Edits to a nanobody against a Bacteroidota STAS/SEC14 domain protein

The surface this nanobody covers is mostly helical: one stretch rich in acidic side chains, another largely hydrophobic, and the loops beside them. It belongs to a STAS/SEC14 domain-containing protein from unclassified Bacteroidota, and the sequence used may be a single domain of that protein.

Target sequence: MLGIFVVMPFRFDIKPAPDLLYLEASGKVTGRNILRCLRTYAAKPAFHPRIDTVLNVKADAKIEPGDDETMDALAEATQEARDRKHYRVACAARNPEHRTFFQTAAAMLSPTAQVRTFSGLPDALSWLGHEQADLSPLDLKSGAPGR

Starting nanobody: EVQLVESGGGLVQAGDSLRLSCTASGRLGKLTPIAWFRQAPGKEREFVSVIAWISGNTDYADSVRGRFSISADSAKNTVYLQMNSLKPEDTAVYYCAVGRLFAGFGKLPPEKYGHWGQGTQVTVSS

The predicted pose of the binder on its target:
Amino acid sequence: MLGIFVVMPFRFDIKPAPDLLYLEASGKVTGRNILRCLRTYAAKPAFHPRIDTVLNVKADAKIEPGDDETMDALAEATQEARDRKHYRVACAARNPEHRTFFQTAAAMLSPTAQVRTFSGLPDALSWLGHEQADLSPLDLKSGAPGR
Amino acid sequence: EVQLVESGGGLVQAGDSLRLSCTASGRLGKLTPIAWFRQAPGKEREFVSVIAWISGNTDYADSVRGRFSISADSAKNTVYLQMNSLKPEDTAVYYCAVGRLFAGFGKLPPEKYGHWGQGTQVTVSS
């Protein structure tokens, strides 16, 4: 059940207890690779449209928005995969520009009461009520020593 | 290319209501918010209200909260501003504008908006 999946530049894990989608983004983030990641995690057996989501945006992330066509496809895919009124998204990002990007996109797609941004992951998890979530499975599948 | 046309302005008395419309010709991206701004003579454009097409999220300037209501009909590419309990200080040219992708959502200044309508005059006499 626990396992890190990789869809560059994302890593993700879907936890059945506490029922949480953990996403991590580093490096070049585009509308196209967001869409690939969404379609990948939405196809996993553990995913469901109401699952709470935490997005951890690493400091090295560079967000390069796509064109309107790509962004509309992303919006459509999100609406197909999600029950917009019944899940929460917490975005943890130290870079305020990353928080603005995510807050803007989320505000277009979800009611604002269900989406919040934070400067750090602990506060994001606390807001979701998942402060006890074990995120140690951030281990790379490469088997990196003791990390 | 999108073009925005405002309509519904006019001369009314304090306490009256008025409804403005902003219709887009062409396609608007679903991740772009639509806002109303206004500009009184000799003043800078100021934010009035904003709406997101898909989520329905809205925001309002404090001076109009509770009196103005923004809504959208995405099938008609049209955004409405219902203005109730109008006051003389609401006198202005009202503009609609399309937000720049990922520039933010909420009470944002005019430079966060990339495409503007021609404006419609609202005059509220005392």
């Amino acid at each position: 059940m626990l396992g890190i999946f990789v869809v560059m530049p994302f890593r993700f894990d879907i936890k059945p207890a506490p029922d949480l989608l953990y996403l991590e983004a580093s490096g070049k983030v585009t509308g196209r690779n967001i869409l690939r990641c969404l379609r990948t995690y939405a196809a996993k057996p553990a995913f469901h449209p109401r699952i709470d989501t935490v997005l951890n945006v690493k400091a090295d992330a560079k967000i390069e928005p796509g064109d309107d066509e790509t962004m509309d496809a992303l919006a459509e895919a999100t609406q197909e995969a999600r029950d917009r009124k019944h899940y929460r998204v917490a975005c943890a990002a130290r870079n305020p520009e990353h928080r603005t990007f995510f807050q803007t996109a989320a505000a277009m797609l979800s009611p604002t009461a269900q989406v919040r941004t934070f400067s750090g992951l602990p506060d994001a998890l606390s807001w979701l009520g998942h402060e006890q979530a074990d995120l140690s499975p951030l281990d790379l599948k490469s088997g990196a020593p003791g990390r | 290319e999108v073009q925005l046309v405002e309509s519904g302005g006019g001369l009314v008395q304090a306490g009256d209501s008025l409804r403005l419309s902003c219709t887009a010709s062409g396609r608007l991206g679903k991740l772009t918010p639509i806002a109303w701004f206004r500009q009184a003579p000799g003043k800078e454009r100021e934010f009035v209200s904003v709406i997101a097409w898909i989520s329905g999220n809205t925001d309002y300037a404090d001076s109009v909260r509770g009196r103005f209501s923004i809504s959208a009909d995405s099938a008609k590419n049209t955004v409405y501003l219902q203005m109730n309990s109008l006051k003389p200080e609401d006198t202005a040219v009202y503009y609609c504008a399309v937000g720049r992708l990922f520039a933010g959502f909420g009470k944002l200044p005019p430079e966060k908006y990339g495409h503007w309508g021609q404006g419609t005059q609202v005059t509220v006499s005392s």

Residues are numbered sequentially along each chain, not by an antibody scheme. All structures and effects on binding are a prediction model's estimates, presumably sensible but never measured.

In the starting model, the nanobody's CDR1 loop lies against target M71, D72 and A75, CDR2 follows target A107 to P111, and CDR3 reaches target F101 and T104. All three loops meet target M108. Each variant makes one edit to the incumbent, the best design up to that point.

F105W, in CDR3, scores above the starting design and becomes the incumbent. The phenylalanine rests on target A107 and M108, and the tryptophan keeps the same partners, plausibly covering this hydrophobic patch more fully with its broader ring. In CDR2, the backbone of binder S55 also gains a hydrogen bond to target R84.

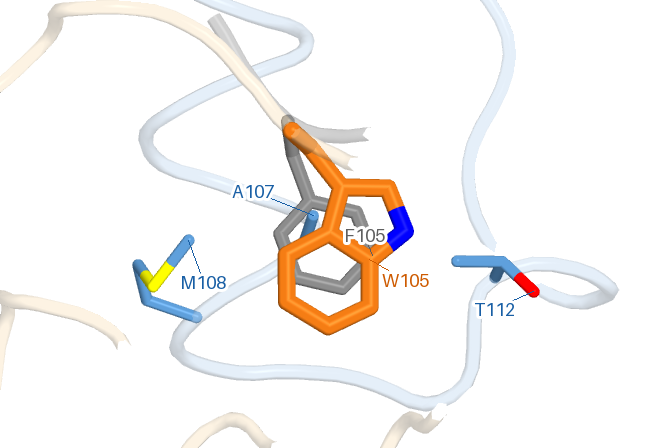
F105W, with the old side chain in gray, the new one in orange, and target A107, M108 and T112 in blue. Here and below, any dashes link polar atoms that lie close in one sampled model; a bond that most other predictions lack is treated as absent in the text.

G29P, in CDR1, leaves the score about where it was and is not kept. The glycine only grazes target D72, whereas the proline leans on target D68, and a hydrogen bond appears between the backbone of binder I54 and target R84. These additions bring no clear net benefit.

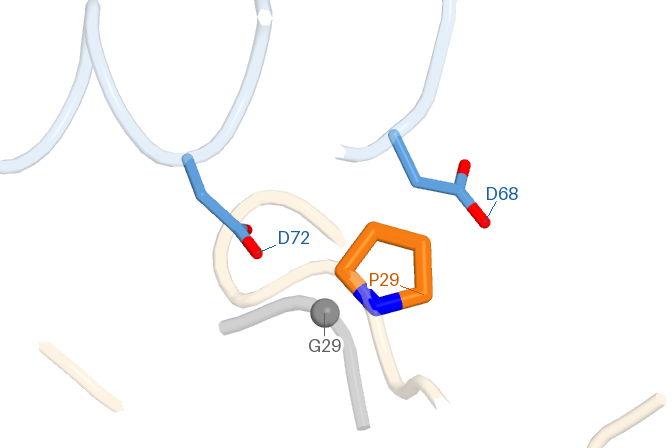
G29P beside target D68 and D72.

G104H, in CDR3, underperforms badly in silico. The glycine sits just within reach of target T104 and M108, and with histidine the nanobody cannot be placed reliably. The loop may pass too close to the target helix to leave room for a ring.

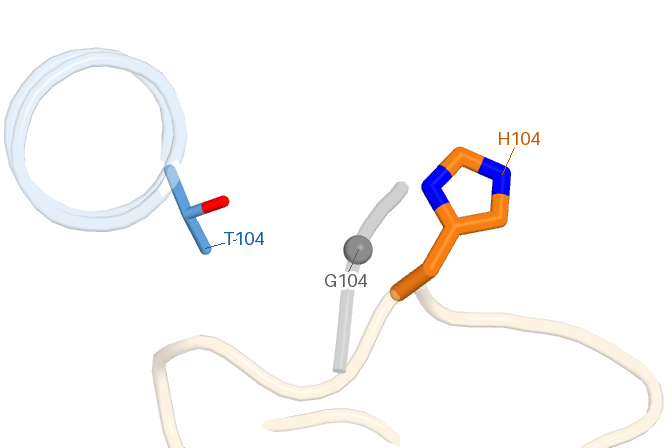
G104H with target T104.

F102L, also in CDR3, scores level with the incumbent, which stays. The phenylalanine spans target P65, M71, F101, T104 and A105, while leucine retains only P65 and F101. Giving up that much contact at no evident cost suggests that the ring contributes less than its footprint implies.

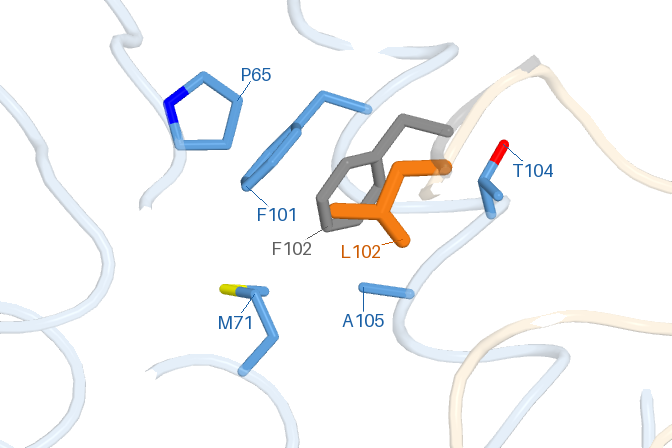
F102L among target P65, M71, F101, T104 and A105.

I54E, in CDR2, is predicted to weaken binding greatly. The isoleucine lies against target Q79 and L109, and the glutamate variant yields no trustworthy arrangement of the complex. A likely reason is the cost of stripping water from a carboxylate to set it against a leucine.

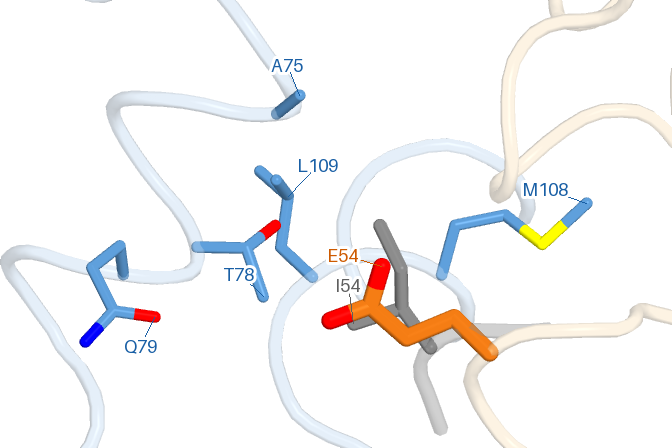
I54E near target A75, Q79, M108 and L109.

F102S outperforms the incumbent in silico and is carried forward alongside F105W. Serine gives up the phenylalanine's broad contact and merely brushes target T100 and F101. Meanwhile, the neighbouring binder L101 settles onto target F101, the backbone of binder I54 bonds to target R84, and binder S55 gains a hydrogen bond to the backbone of target M108. A small polar residue may let the loops seat in a way that neither phenylalanine nor leucine allows.

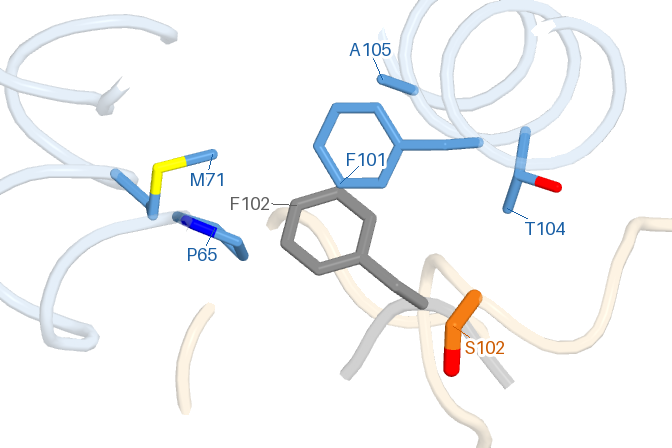
F102S with target P65, M71, F101, T104 and A105.

L31V, in CDR1, scores far below the new incumbent. Leucine bridges the two helical stretches, touching target M71 and A75 on one and M108 and L109 on the other. The shorter, beta-branched valine reaches only the methionines. Binder R27 also loses its salt bridge to target D72 and its hydrogen bond to the D68 backbone, and binder S55 loses a bond to the target M108 backbone. Hydrophobic character without the reach appears insufficient here.

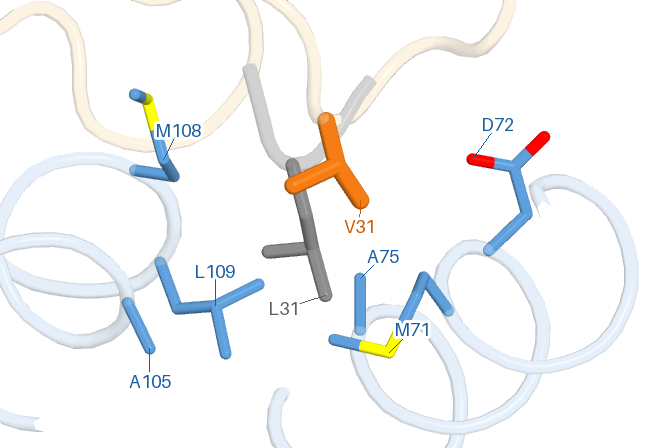
L31V among target M71, A75, M108 and L109.

I54H is far inferior by the score. Histidine keeps target L109 but trades Q79 for A75, and the backbone hydrogen bond to target R84 disappears. Binder R27 and S55 lose hydrogen bonds to the target backbone as well. New salt bridges, from binder R27 to target E69 and binder K30 to target E76, do not compensate. Taken with the glutamate result, this suggests that position 54 needs a nonpolar side chain.

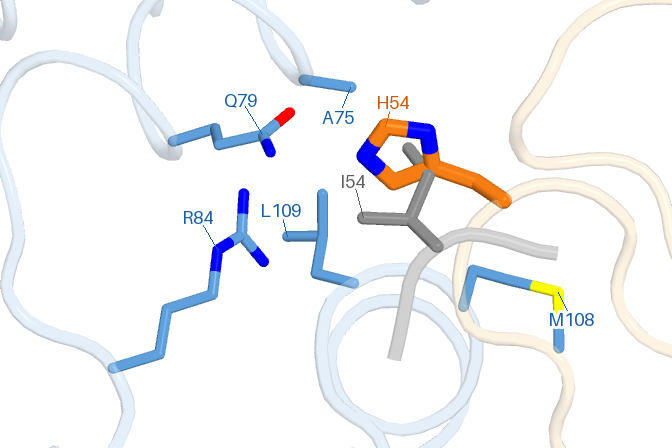
I54H with target A75, Q79, R84 and L109.

K30R, in CDR1, makes no appreciable difference to predicted binding, so lysine stays. The hydrogen bond to target D72 comes from the binder's backbone and survives the swap, as does the positive charge. Arginine adds some contact with D72, while binder R27 lets go of target D68, and the changes either cancel or matter little.

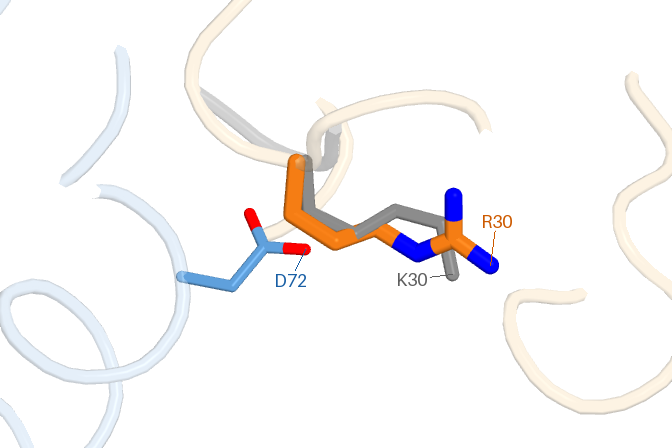
K30R next to target D72.

With L31Y, the score falls far below the incumbent's. The leucine's fit among target M71, A75, M108 and L109 gives way to a complex that cannot be modelled with confidence. Tyrosine is probably too bulky, or its hydroxyl too polar, for a site that valine seems to underfill.

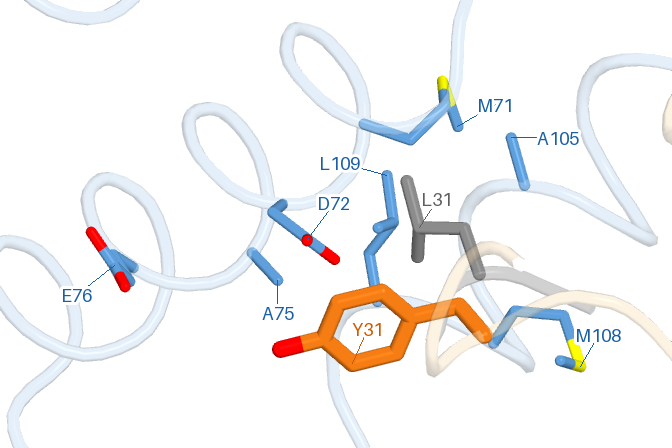
L31Y surrounded by target M71, D72, A75, M108 and L109.

G29K is predicted to weaken binding. Glycine makes only glancing contact with target D68 and D72. Lysine rests against D68 but forms no salt bridge, despite the complementary charge, and binder R27 loses its contacts with target D68 and E69. The lysine may be displacing an arginine that already serves this acidic patch.

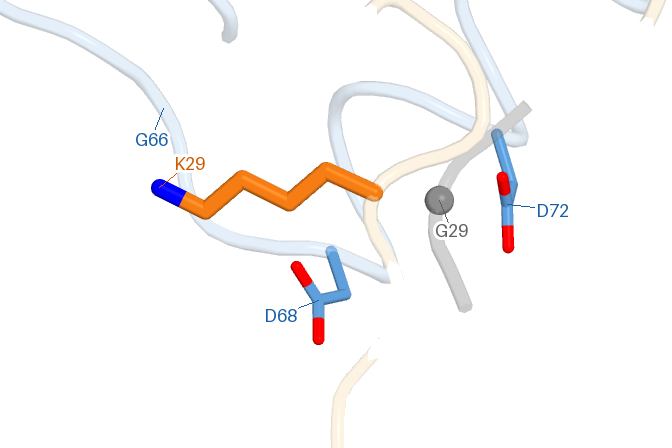
G29K near target G66, D68 and D72.

S55A, in CDR2, underperforms by a wide margin in silico. The serine lies against target L109 and S110, its hydroxyl bonds to the backbone of target A107 and M108, and its own backbone bonds to target R84 and M108. Alanine lacks only the hydroxyl, yet no dependable binding mode emerges. That group probably anchors CDR2 by satisfying exposed backbone carbonyls where the target helix ends.

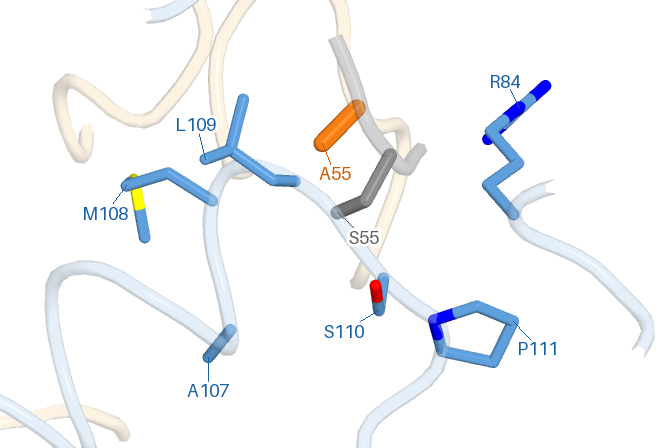
S55A, laid onto the earlier design's pose, with target R84 and A107 to P111.

G104R scores far below the incumbent. In the incumbent, the glycine's backbone hydrogen-bonds to target T104, and with arginine the nanobody's placement becomes uncertain, as it did with histidine. Both results fit a close approach that excludes large side chains, or a loop shape that depends on glycine's flexibility.

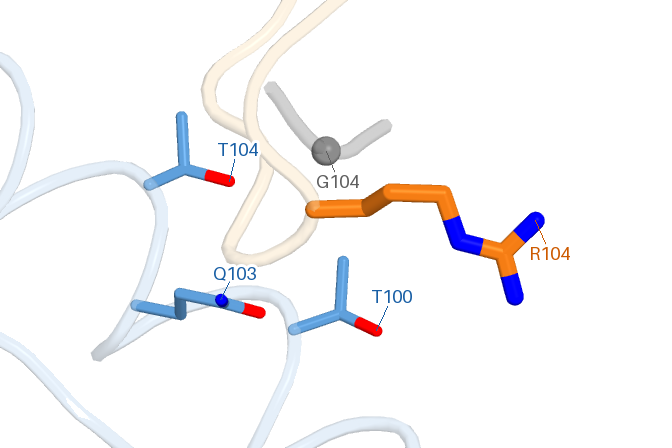
G104R, overlaid on the earlier design's pose, with target T100, Q103 and T104.

L101D, in CDR3, is predicted to weaken binding sharply. The binder's leucine nestles against target F101, T104 and A105 and makes a backbone hydrogen bond to T104. Aspartate leaves no convincing complex, presumably because it removes nonpolar surface and puts a charge against a largely hydrophobic patch.

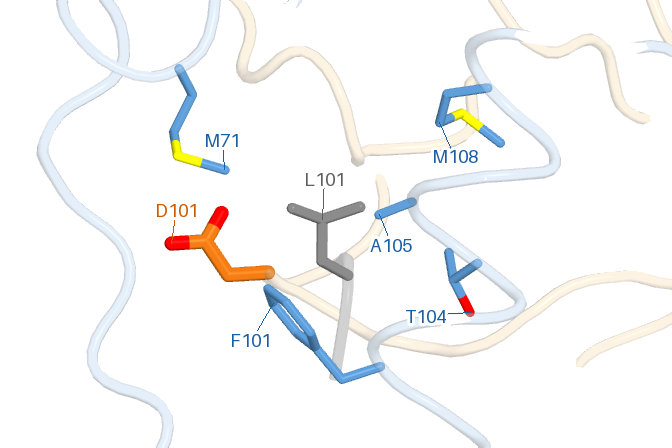
L101D, placed on the earlier design's pose, with target M71, F101, T104, A105 and M108.

G29P, now made on the incumbent that carries F102S, is inferior by the score. Proline again meets target D68, where glycine scarcely reaches, and binder K30 gains a salt bridge to target E76, but binder R27 loses its packing and hydrogen bond with target D68. K30R shed those same contacts without penalty, so they do not fully explain the drop. An edit that is neutral in one background can carry a cost in another.

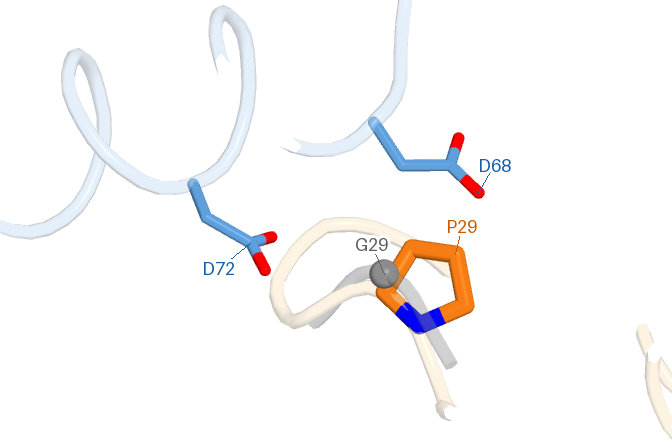
G29P with target D68 and D72.

A103L, in CDR3, scores below the incumbent. Leucine, like alanine, only skims target T100, so the extra bulk finds little to cover. Binder W105 gains contact with target T104, but the backbone hydrogen bonds from binder I54 to target R84 and from binder G104 to target T104 are lost. The larger residue may shift how the loops sit.

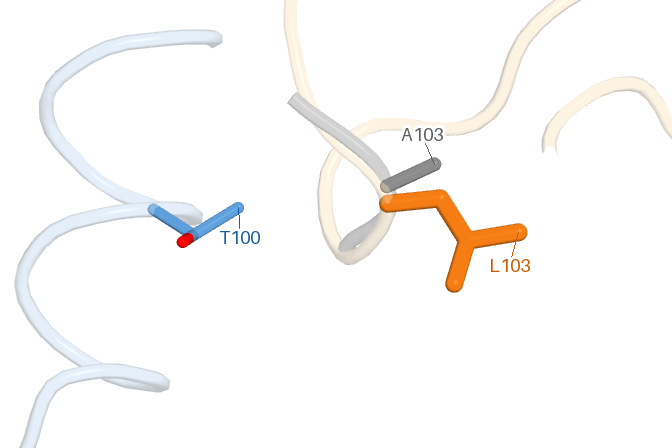
A103L beside target T100.

L101N underperforms heavily in silico. Asparagine abandons the leucine's contacts with target F101, T104 and A105 and touches target P65 instead. In CDR2, binder S55 loses a hydrogen bond to the target M108 backbone, and binder N57 no longer packs against target T112. Because this neutral residue also fares poorly, the loss of hydrophobic packing explains both edits at this position better than charge alone.

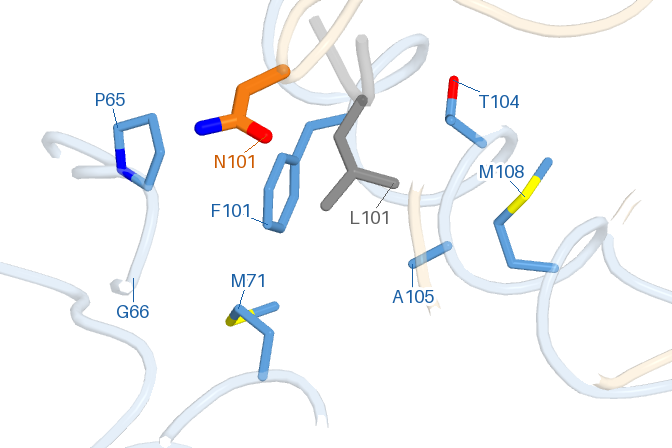
L101N among target P65, M71, F101, T104 and A105.

The best design overall is F105W/F102S. It scores far above the starting nanobody, and its interface is predicted with moderate confidence.

Final sequence: EVQLVESGGGLVQAGDSLRLSCTASGRLGKLTPIAWFRQAPGKEREFVSVIAWISGNTDYADSVRGRFSISADSAKNTVYLQMNSLKPEDTAVYYCAVGRLSAGWGKLPPEKYGHWGQGTQVTVSS

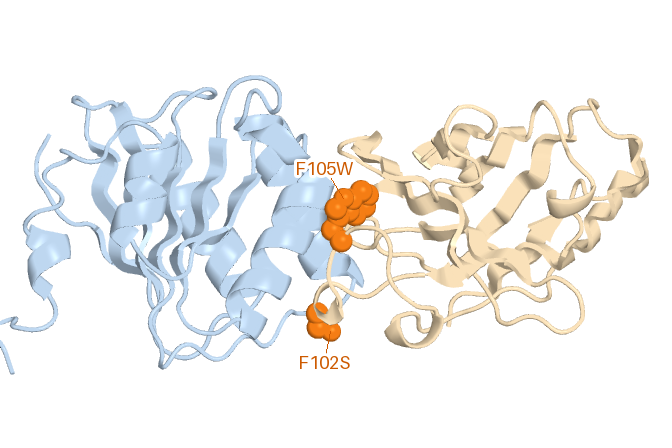
The whole final complex, with the target in pale blue, the binder in pale orange and the side chains changed by F105W/F102S as orange spheres.

The predictions favor a binder that surrounds target M108 and its neighbours with well-fitted nonpolar side chains. On the binder, that means leucine at 31 between the helices, isoleucine at 54 against target Q79 and L109, leucine at 101 against target F101, T104 and A105, and tryptophan in preference to phenylalanine at 105, over target A107 and M108. They also favor a serine hydroxyl at binder 55 to bond to the target backbone, glycine at binder 104, and serine at binder 102, where larger hydrophobic residues make more contact but score lower. Binder R27 pairs with target D72, binder P33 and A52 touch target M108, and binder N57 bonds to the target backbone, but these positions are unedited and their preferences untested.

The changes to avoid, by the same predictions, are polar or charged residues at binder 54 and 101, a shorter or much bulkier residue at 31, removal of the hydroxyl at 55, and added bulk at 103 or 104. Facing the target's acidic stretch, lysine and arginine serve about equally at binder 30, while neither lysine nor proline improves on glycine at binder 29.